The target was a PqqD family protein from Sulfolobaceae.

Target sequence: MELKKRIKLKEEKFGVVVFDTETEKVFVTNNIGKEIIEKLKEGKNLNQIVDELVKEYEEDSEQIRKDVNEFIEQLKKMDLVKE

Starting nanobody, numbered sequentially along the chain: QVQLVESGGGLVQPGGSLRLSCAASGSFFGISFRGWYRQAPGKQRELVAHINSDGSTYYADSVKGRFTISRDNAKNTVYLQMNSLKPEDTAVYYCNEFAIDEDDDPLFREVTFESWGQGTQVTVSS

Predicted complex (target, then binder):
Amino acid sequence: MELKKRIKLKEEKFGVVVFDTETEKVFVTNNIGKEIIEKLKEGKNLNQIVDELVKEYEEDSEQIRKDVNEFIEQLKKMDLVKE
Amino acid sequence: QVQLVESGGGLVQPGGSLRLSCAASGSFFGISFRGWYRQAPGKQRELVAHINSDGSTYYADSVKGRFTISRDNAKNTVYLQMNSLKPEDTAVYYCNEFAIDEDDDPLFREVTFESWGQGTQVTVSS
Repeated sequence: MELKKRIKLKEEKFGVVVFDTETEKVFVTNNIGKEIIEKLKEGKNLNQIVDELVKEYEEDSEQIRKDVNEFIEQLKKMDLVKE
Repeated sequence: QVQLVESGGGLVQPGGSLRLSCAASGSFFGISFRGWYRQAPGKQRELVAHINSDGSTYYADSVKGRFTISRDNAKNTVYLQMNSLKPEDTAVYYCNEFAIDEDDDPLFREVTFESWGQGTQVTVSS
């Protein structure tokens, strides 16, 4: 799974601004969303992303998995990724 | 309510320069992003550049090194300095703005644009 080429990213202090250059839509993420995007660009799968975030934040793995799944579902819903 | 007015377009030769202005009336709550998009005949509107309230910027690859976005907070105006203009830069240039609330820490959210301008024509032709 990877971001489509038309998607442009601008890192910000609060997270990332995501520009869809084909549909003129803009999205925003927080810093957790920023890290998920970074790991997707590194070619990591959902389980790898969850495992790394759990280690980084030392938080409940169920909540982190829920957040990662929710984020990925939104990317798919908005047609921002290819599988 | 906020209104955006673009100005500074015109006819220019290849290699020339223009400075576009995007003046806003009114005020926004939160962190605001003001940007330039352009639309050539028969093409979709494409992102050119954005600047937020803390001065951080983004440029499309096609304009990096040639275009500069800047802001004058006292005038509530954003500028697009366009240098080394090429025929492929010919388009109607639109200004927009959107804002986000820093206290609203969304994992992922679609932005609703606050305002669009009416556009200013830039024509690069020999």

All structures and changes in binding were predicted rather than measured.

The first design changed the binder's asparagine 52 to glycine, in CDR2, with no real consequence for predicted complex formation. Asn52 had hydrogen-bonded to Glu12 in a target loop, whereas glycine made no lasting contact. That bond seemed to be worth little, and the starting sequence remained the incumbent.

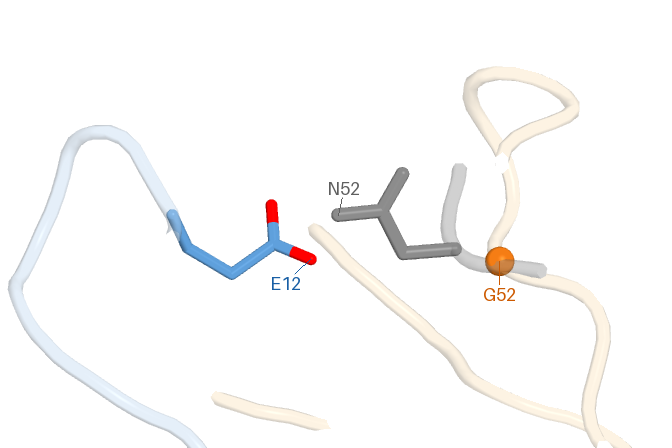
Asparagine 52 to glycine beside target Glu12, with the old side chain gray, the new one orange and target residues blue. Dashes in these pictures mark polar contacts in a single prediction; a bond that most other predictions lack is treated as absent in the text.

When asparagine 52 to tyrosine and aspartate 54 to glycine in CDR2 were modeled with phenylalanine 108 to tyrosine in CDR3, the complex was severely destabilized. Phe108 had nestled among target Phe27, Phe71, Gln74, Leu75, Met78 and Leu80, but the variant could not be placed reliably. A hydroxyl may be unwelcome in that largely hydrophobic pocket, although the CDR2 substitutions could also have been responsible.

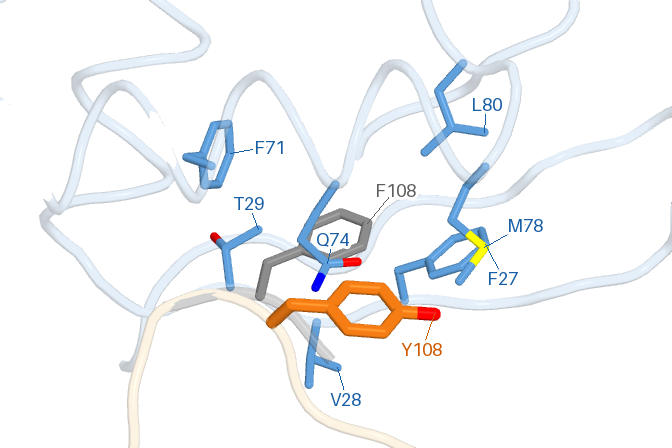
Phenylalanine 108 to tyrosine, overlaid on the earlier pose, among target Phe27, Phe71, Gln74, Met78 and Leu80.

Changing arginine 109 to phenylalanine, in CDR3, probably made a much weaker binder than the incumbent. Arg109 had paired its backbone with that of Val28 in a target strand, and with phenylalanine no convincing binding mode emerged. Either residue could in principle form that bond, so the contact did not explain the loss.

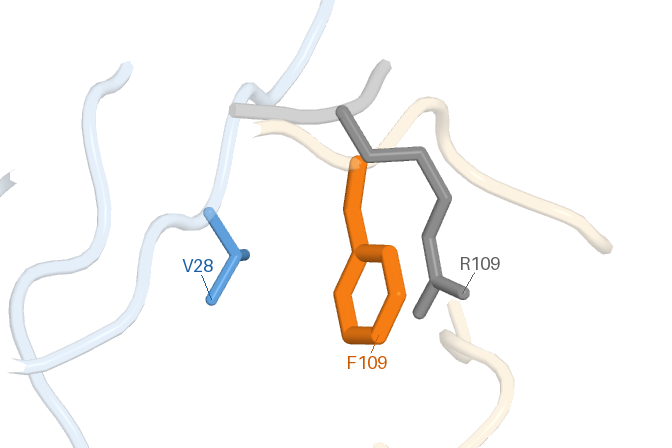
Arginine 109 to phenylalanine beside target Val28.

Shortening glutamate 110 to aspartate probably left the binder holding the target far less tightly. This CDR3 glutamate had lain against target Lys25 and Phe27, while the variant had no dependable pose. Since the charge was conserved, the likelier causes were lost reach or aspartate's poorer fit to an extended backbone.

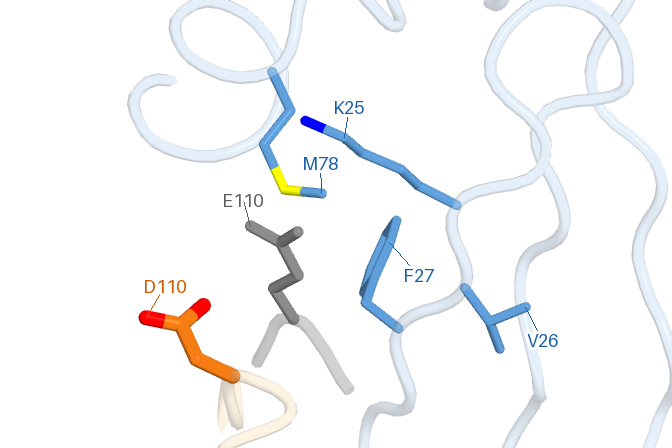
Glutamate 110 to aspartate near target Lys25, Val26, Phe27 and Met78.

With proline 106 to serine, also in CDR3, predicted binding moved upward. Both residues made the same backbone hydrogen bond with target Asn30, and the differences lay elsewhere. Binder Phe98 gained packing on target Val17 and Phe19, and framework Trp116 on target Glu24, while binder Phe33 and Asp105 stopped packing on target Phe14 and Asn30, respectively. Releasing the proline's constraint may have let the loop settle better. This design became the incumbent.

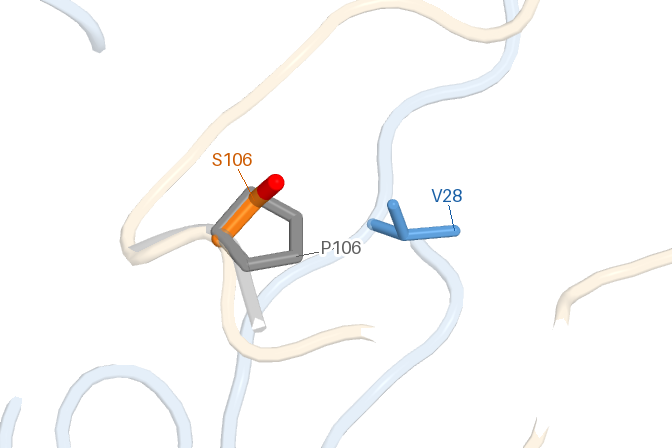
Proline 106 to serine near target Val28.

Once phenylalanine 33 was changed to tyrosine in CDR1, the modeled interaction was strengthened. Phenylalanine had rested against target Glu12 and Val17. Tyrosine hydrogen-bonded to Glu12 and packed against Val17 and Phe19, although binder Phe98 lost its contact with Val17. A ring tipped with a hydroxyl seemed well suited to this border between a hydrophobic patch and a carboxylate, and Tyr33 was carried forward with Ser106.

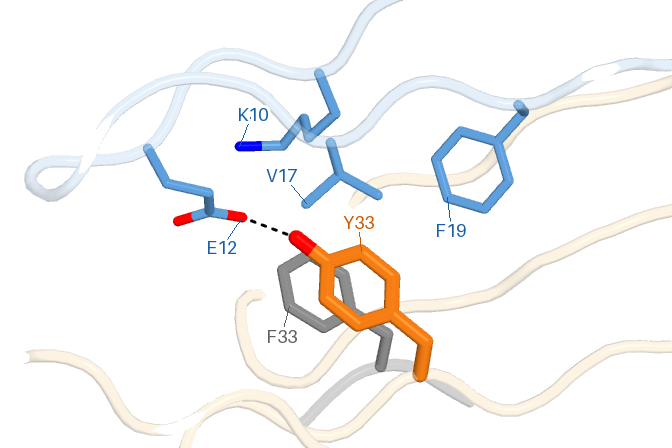
Phenylalanine 33 to tyrosine among target Lys10, Glu12, Val17 and Phe19.

Leucine 107 to methionine, in CDR3, made no appreciable difference to predicted complex formation. Leucine had lain against Ile32, Asp67, Glu70 and Phe71 on the target's helical surface, and methionine kept these partners except for trading Glu70 for Asn30. Either hydrophobic chain apparently served, so the incumbent stood.

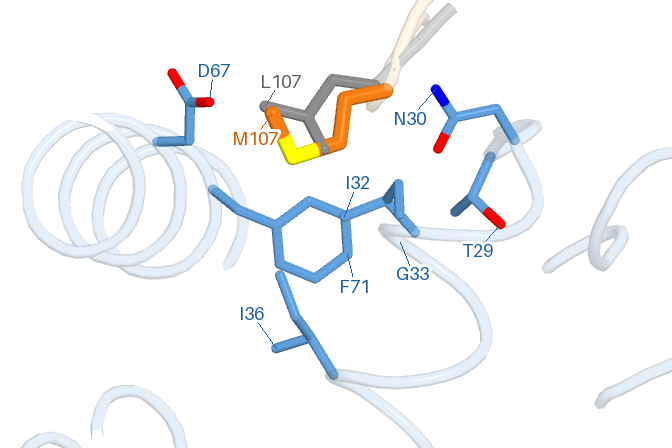
Leucine 107 to methionine among target Asn30, Ile32, Asp67 and Phe71.

When isoleucine 100 to valine, leucine 107 to methionine and phenylalanine 108 to alanine were modeled together in CDR3, the complex was destabilized. Val100 still touched target Phe14 and Val28 but no longer Val17, and Ala108 reached only Phe71 of the target pocket. Met107, harmless alone, added a backbone bond to target Asn30. Emptying the pocket was the most plausible cause, though it was not tested separately.

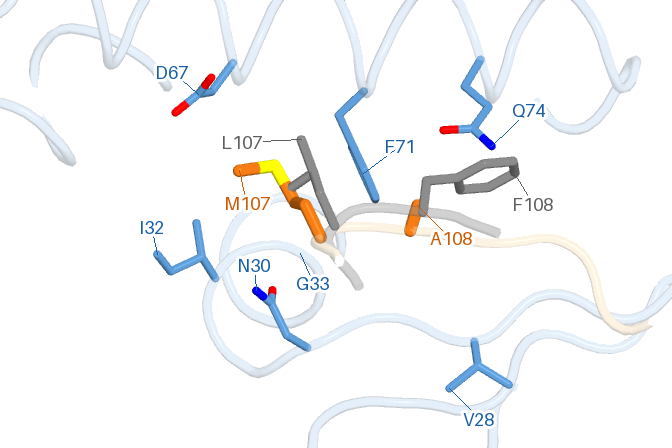
Leucine 107 to methionine and phenylalanine 108 to alanine near target Asn30, Ile32, Phe71 and Gln74.

Versus the incumbent, the design combining phenylalanine 98 to glycine, aspartate 105 to asparagine and serine 106 to alanine was probably much the weaker binder. CDR3 positions 105 and 106 kept their hydrogen bonds to target Asn30, but Gly98 gave up the ring's packing on target Phe19 and Val26. Framework Arg45 also lost its salt bridge and backbone bond to target Glu24. This pointed to the missing ring over the target's hydrophobic strands, without proving it responsible.

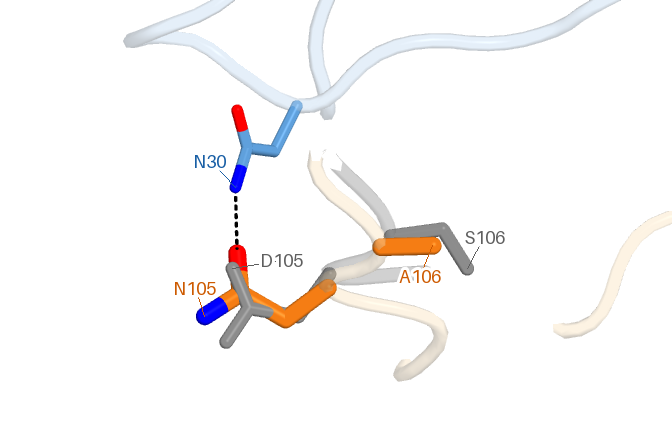
Serine 106 to alanine and aspartate 105 to asparagine beside target Asn30.

Aspartate 54 to tyrosine in CDR2, with aspartate 104 to glycine and aspartate 105 to glutamate in CDR3, probably left the binder less tightly attached. In the incumbent, Asp54 formed a salt bridge with target Lys10 and Asp105 hydrogen-bonded to target Asn30. Tyr54 found no stable partner, Glu105 only grazed Asn30, and position 104 was peripheral throughout. Either lost polar interaction could have contributed.

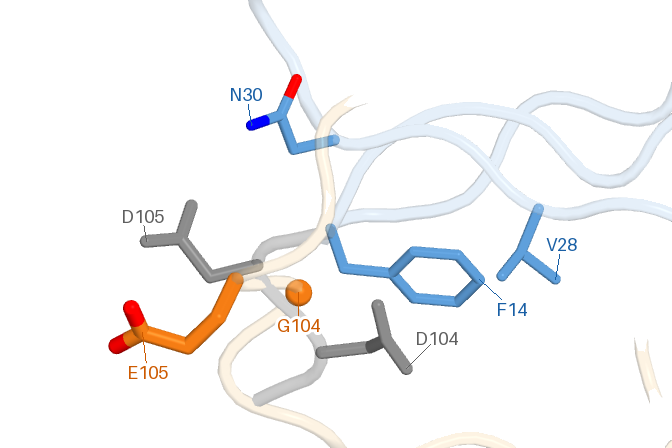
Aspartate 105 to glutamate and aspartate 104 to glycine near target Phe14, Val28 and Asn30.

Isoleucine 31 to valine, in CDR1, moved predicted binding in neither direction. The shorter side chain lost touch with target Glu12 but stayed against Phe14, suggesting that the extra carbon added little. The incumbent kept its isoleucine.

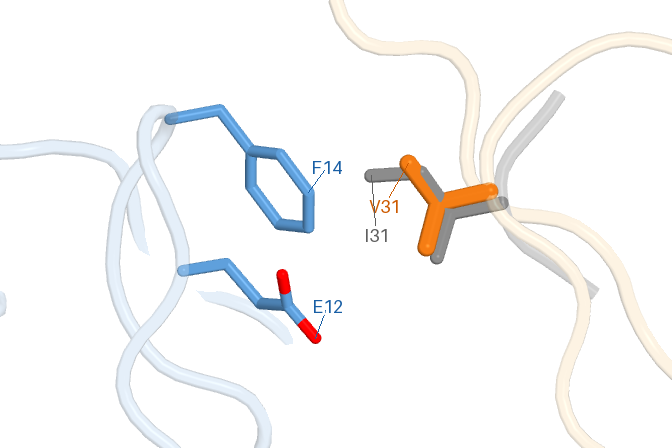
Isoleucine 31 to valine beside target Glu12 and Phe14.

Once tyrosine 33 was changed to glutamine, the computed interaction was badly undermined. Glutamine merely brushed target Glu12, replacing neither the hydrogen bond nor the packing on Val17 and Phe19, and some framework contacts with target Glu22 and Glu24 disappeared too. A polar group without the ring appeared insufficient.

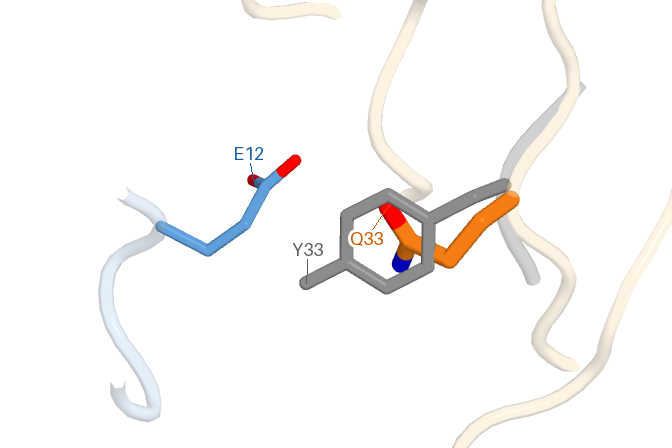
Tyrosine 33 to glutamine near target Glu12, with the earlier binder overlaid on the new pose.

For asparagine 52 to arginine, serine 106 to histidine and phenylalanine 108 to glutamine together, the predicted consequence was a large loss in complex formation. The binder adopted a different pose, with Arg52 salt-bridged to target Glu24 and position 106 moved from target Asn30 to Thr21 and Glu22. Gln108 had no lasting contact. Losing the hydrophobic anchor may have released the original arrangement, but the substitutions could not be disentangled.

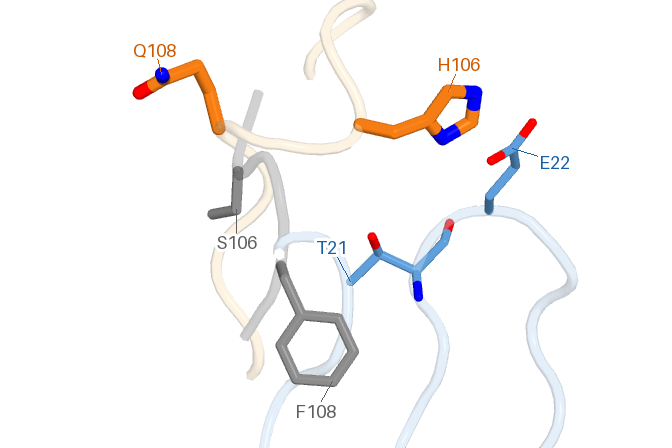
Phenylalanine 108 to glutamine and serine 106 to histidine with target Thr21 and Glu22, the earlier binder overlaid on the new pose.

When aspartate 105 to threonine was modeled, the stability of the complex was essentially unaffected. The side-chain hydrogen bond to target Asn30 went, but the backbone one survived, and binder Leu107 gained a backbone bond to the same residue. The carboxylate therefore looked dispensable, although the substitution was not adopted.

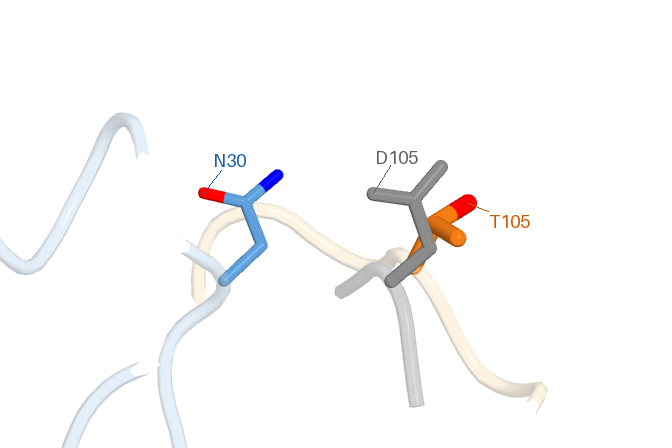
Aspartate 105 to threonine beside target Asn30.

Against the incumbent, the tyrosine 33 to alanine design was probably a far weaker binder. Alanine kept none of tyrosine's contacts with target Glu12, Val17 and Phe19, and framework Arg45 lost its bonds to target Glu24. As with glutamine, removing the ring seemed to unsettle the interface well beyond CDR1.

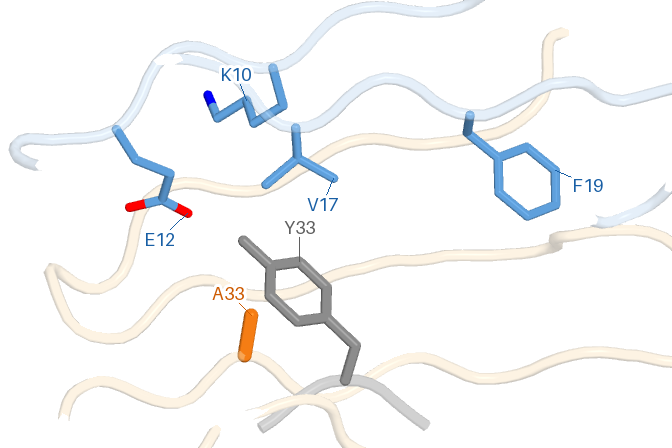
Tyrosine 33 to alanine among target Lys10, Glu12, Val17 and Phe19.

Alanine 99 to glycine, leucine 107 to methionine and glutamate 114 to glutamine, all in CDR3, probably left the binder gripping the target far more tightly. Position 99 had no steady contact before or after. Met107 took leucine's place on the target helices and added a backbone bond with target Asn30. Gln114 hydrogen-bonded to the backbone of target Glu24, where glutamate had made no lasting contact. Binder Asn52 and Ser56 also gained hydrogen bonds to target Glu12 and Lys10, respectively, while losses included binder Tyr33's packing on target Phe19 and framework Arg45's backbone bond.

An amide can donate a hydrogen bond and avoids repulsion near an acidic residue, and glycine may have eased the loop's conformation. Methionine alone had been neutral, so the gain presumably needed at least one of the other substitutions. All three passed into the new incumbent.

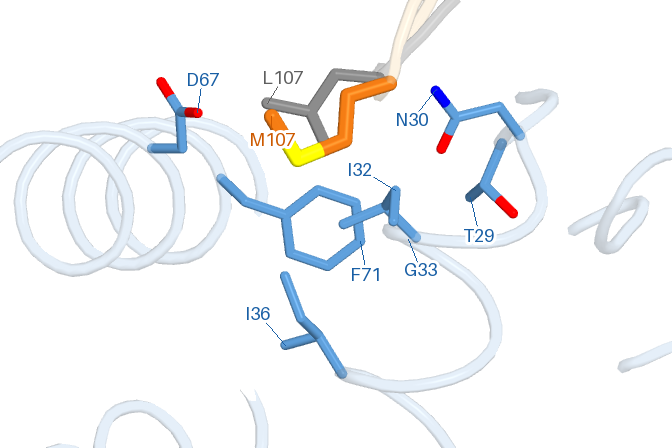
Leucine 107 to methionine among target Asn30, Ile32, Asp67 and Phe71.

Arginine 109 to alanine sent predicted binding sharply downward. Alanine kept the backbone pairing with target Val28 but lost the packing that arginine made there in the incumbent, and binder Met107 lost its backbone bond to target Asn30. Since phenylalanine had also fared badly, bulk alone seemed inadequate, and arginine's flexible length or its charge may have mattered.

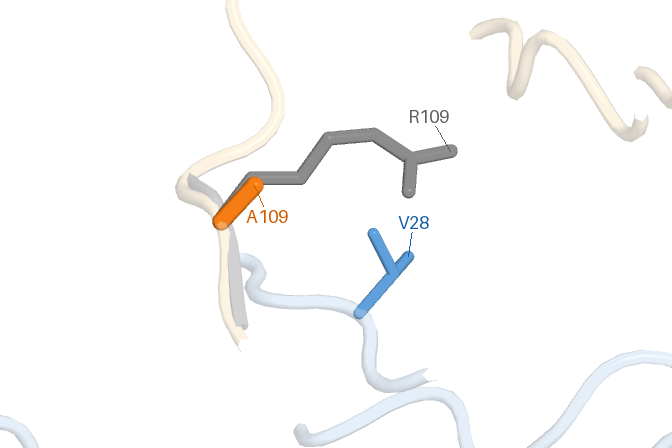
Arginine 109 to alanine beside target Val28.

Once valine 111 was changed to threonine in CDR3, the modeled interaction was severely undermined. Threonine still touched target Val26 but lost the backbone bond to it, and binder Leu47 and His50 came away from target Phe19, despite some new packing elsewhere. The two side chains are similar in shape, so the likely cost was a hydroxyl placed against a hydrophobic strand.

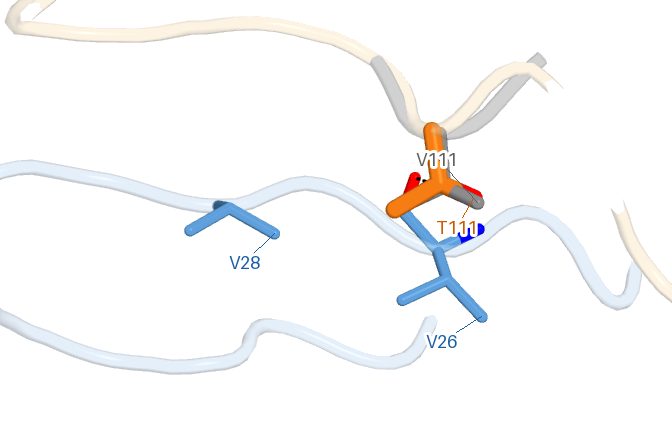
Valine 111 to threonine beside target Val26 and Val28.

The best design overall carried phenylalanine 33 to tyrosine, alanine 99 to glycine, proline 106 to serine, leucine 107 to methionine and glutamate 114 to glutamine. It was predicted to bind far better than the starting nanobody, with a confidently modeled interface.

Final sequence: QVQLVESGGGLVQPGGSLRLSCAASGSFFGISYRGWYRQAPGKQRELVAHINSDGSTYYADSVKGRFTISRDNAKNTVYLQMNSLKPEDTAVYYCNEFGIDEDDDSMFREVTFQSWGQGTQVTVSS

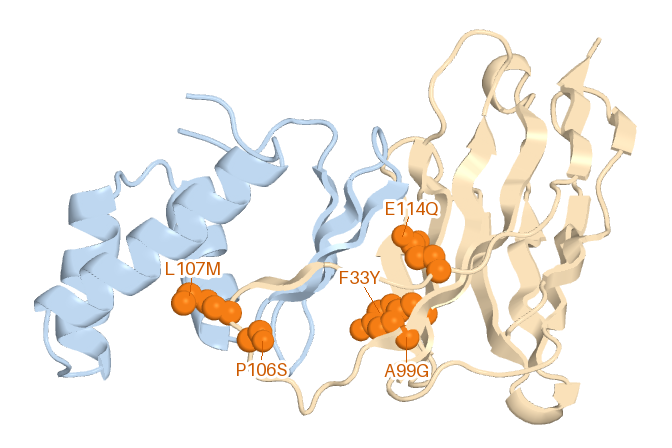
The final complex, with the target pale blue, the binder pale orange and side chains that differ from the start as orange spheres.

The predictions favored a binder whose CDR3 backbone paired with target Val26, Val28 and Asn30, flanked by hydrophobic packing. That meant phenylalanine at binder position 108 in the pocket around target Phe71, leucine or methionine at 107, and binder Phe98, Ile100 and Val111 over the target's strands. At binder position 33 they preferred tyrosine, whose ring covered target Val17 while its hydroxyl could reach Glu12. They also favored keeping the binder's Arg109 and Glu110, using serine rather than proline at 106, and combining Gly99 and Gln114 with Met107.

Binder positions 31, 52 and 105 each tolerated the single substitution tried. The changes to avoid were removing the ring at 33, making 111 polar, shortening 110 and replacing Arg109 with alanine or phenylalanine. Designs that altered Phe98 or Phe108 were also consistently predicted to bind worse, although these always carried other substitutions as well.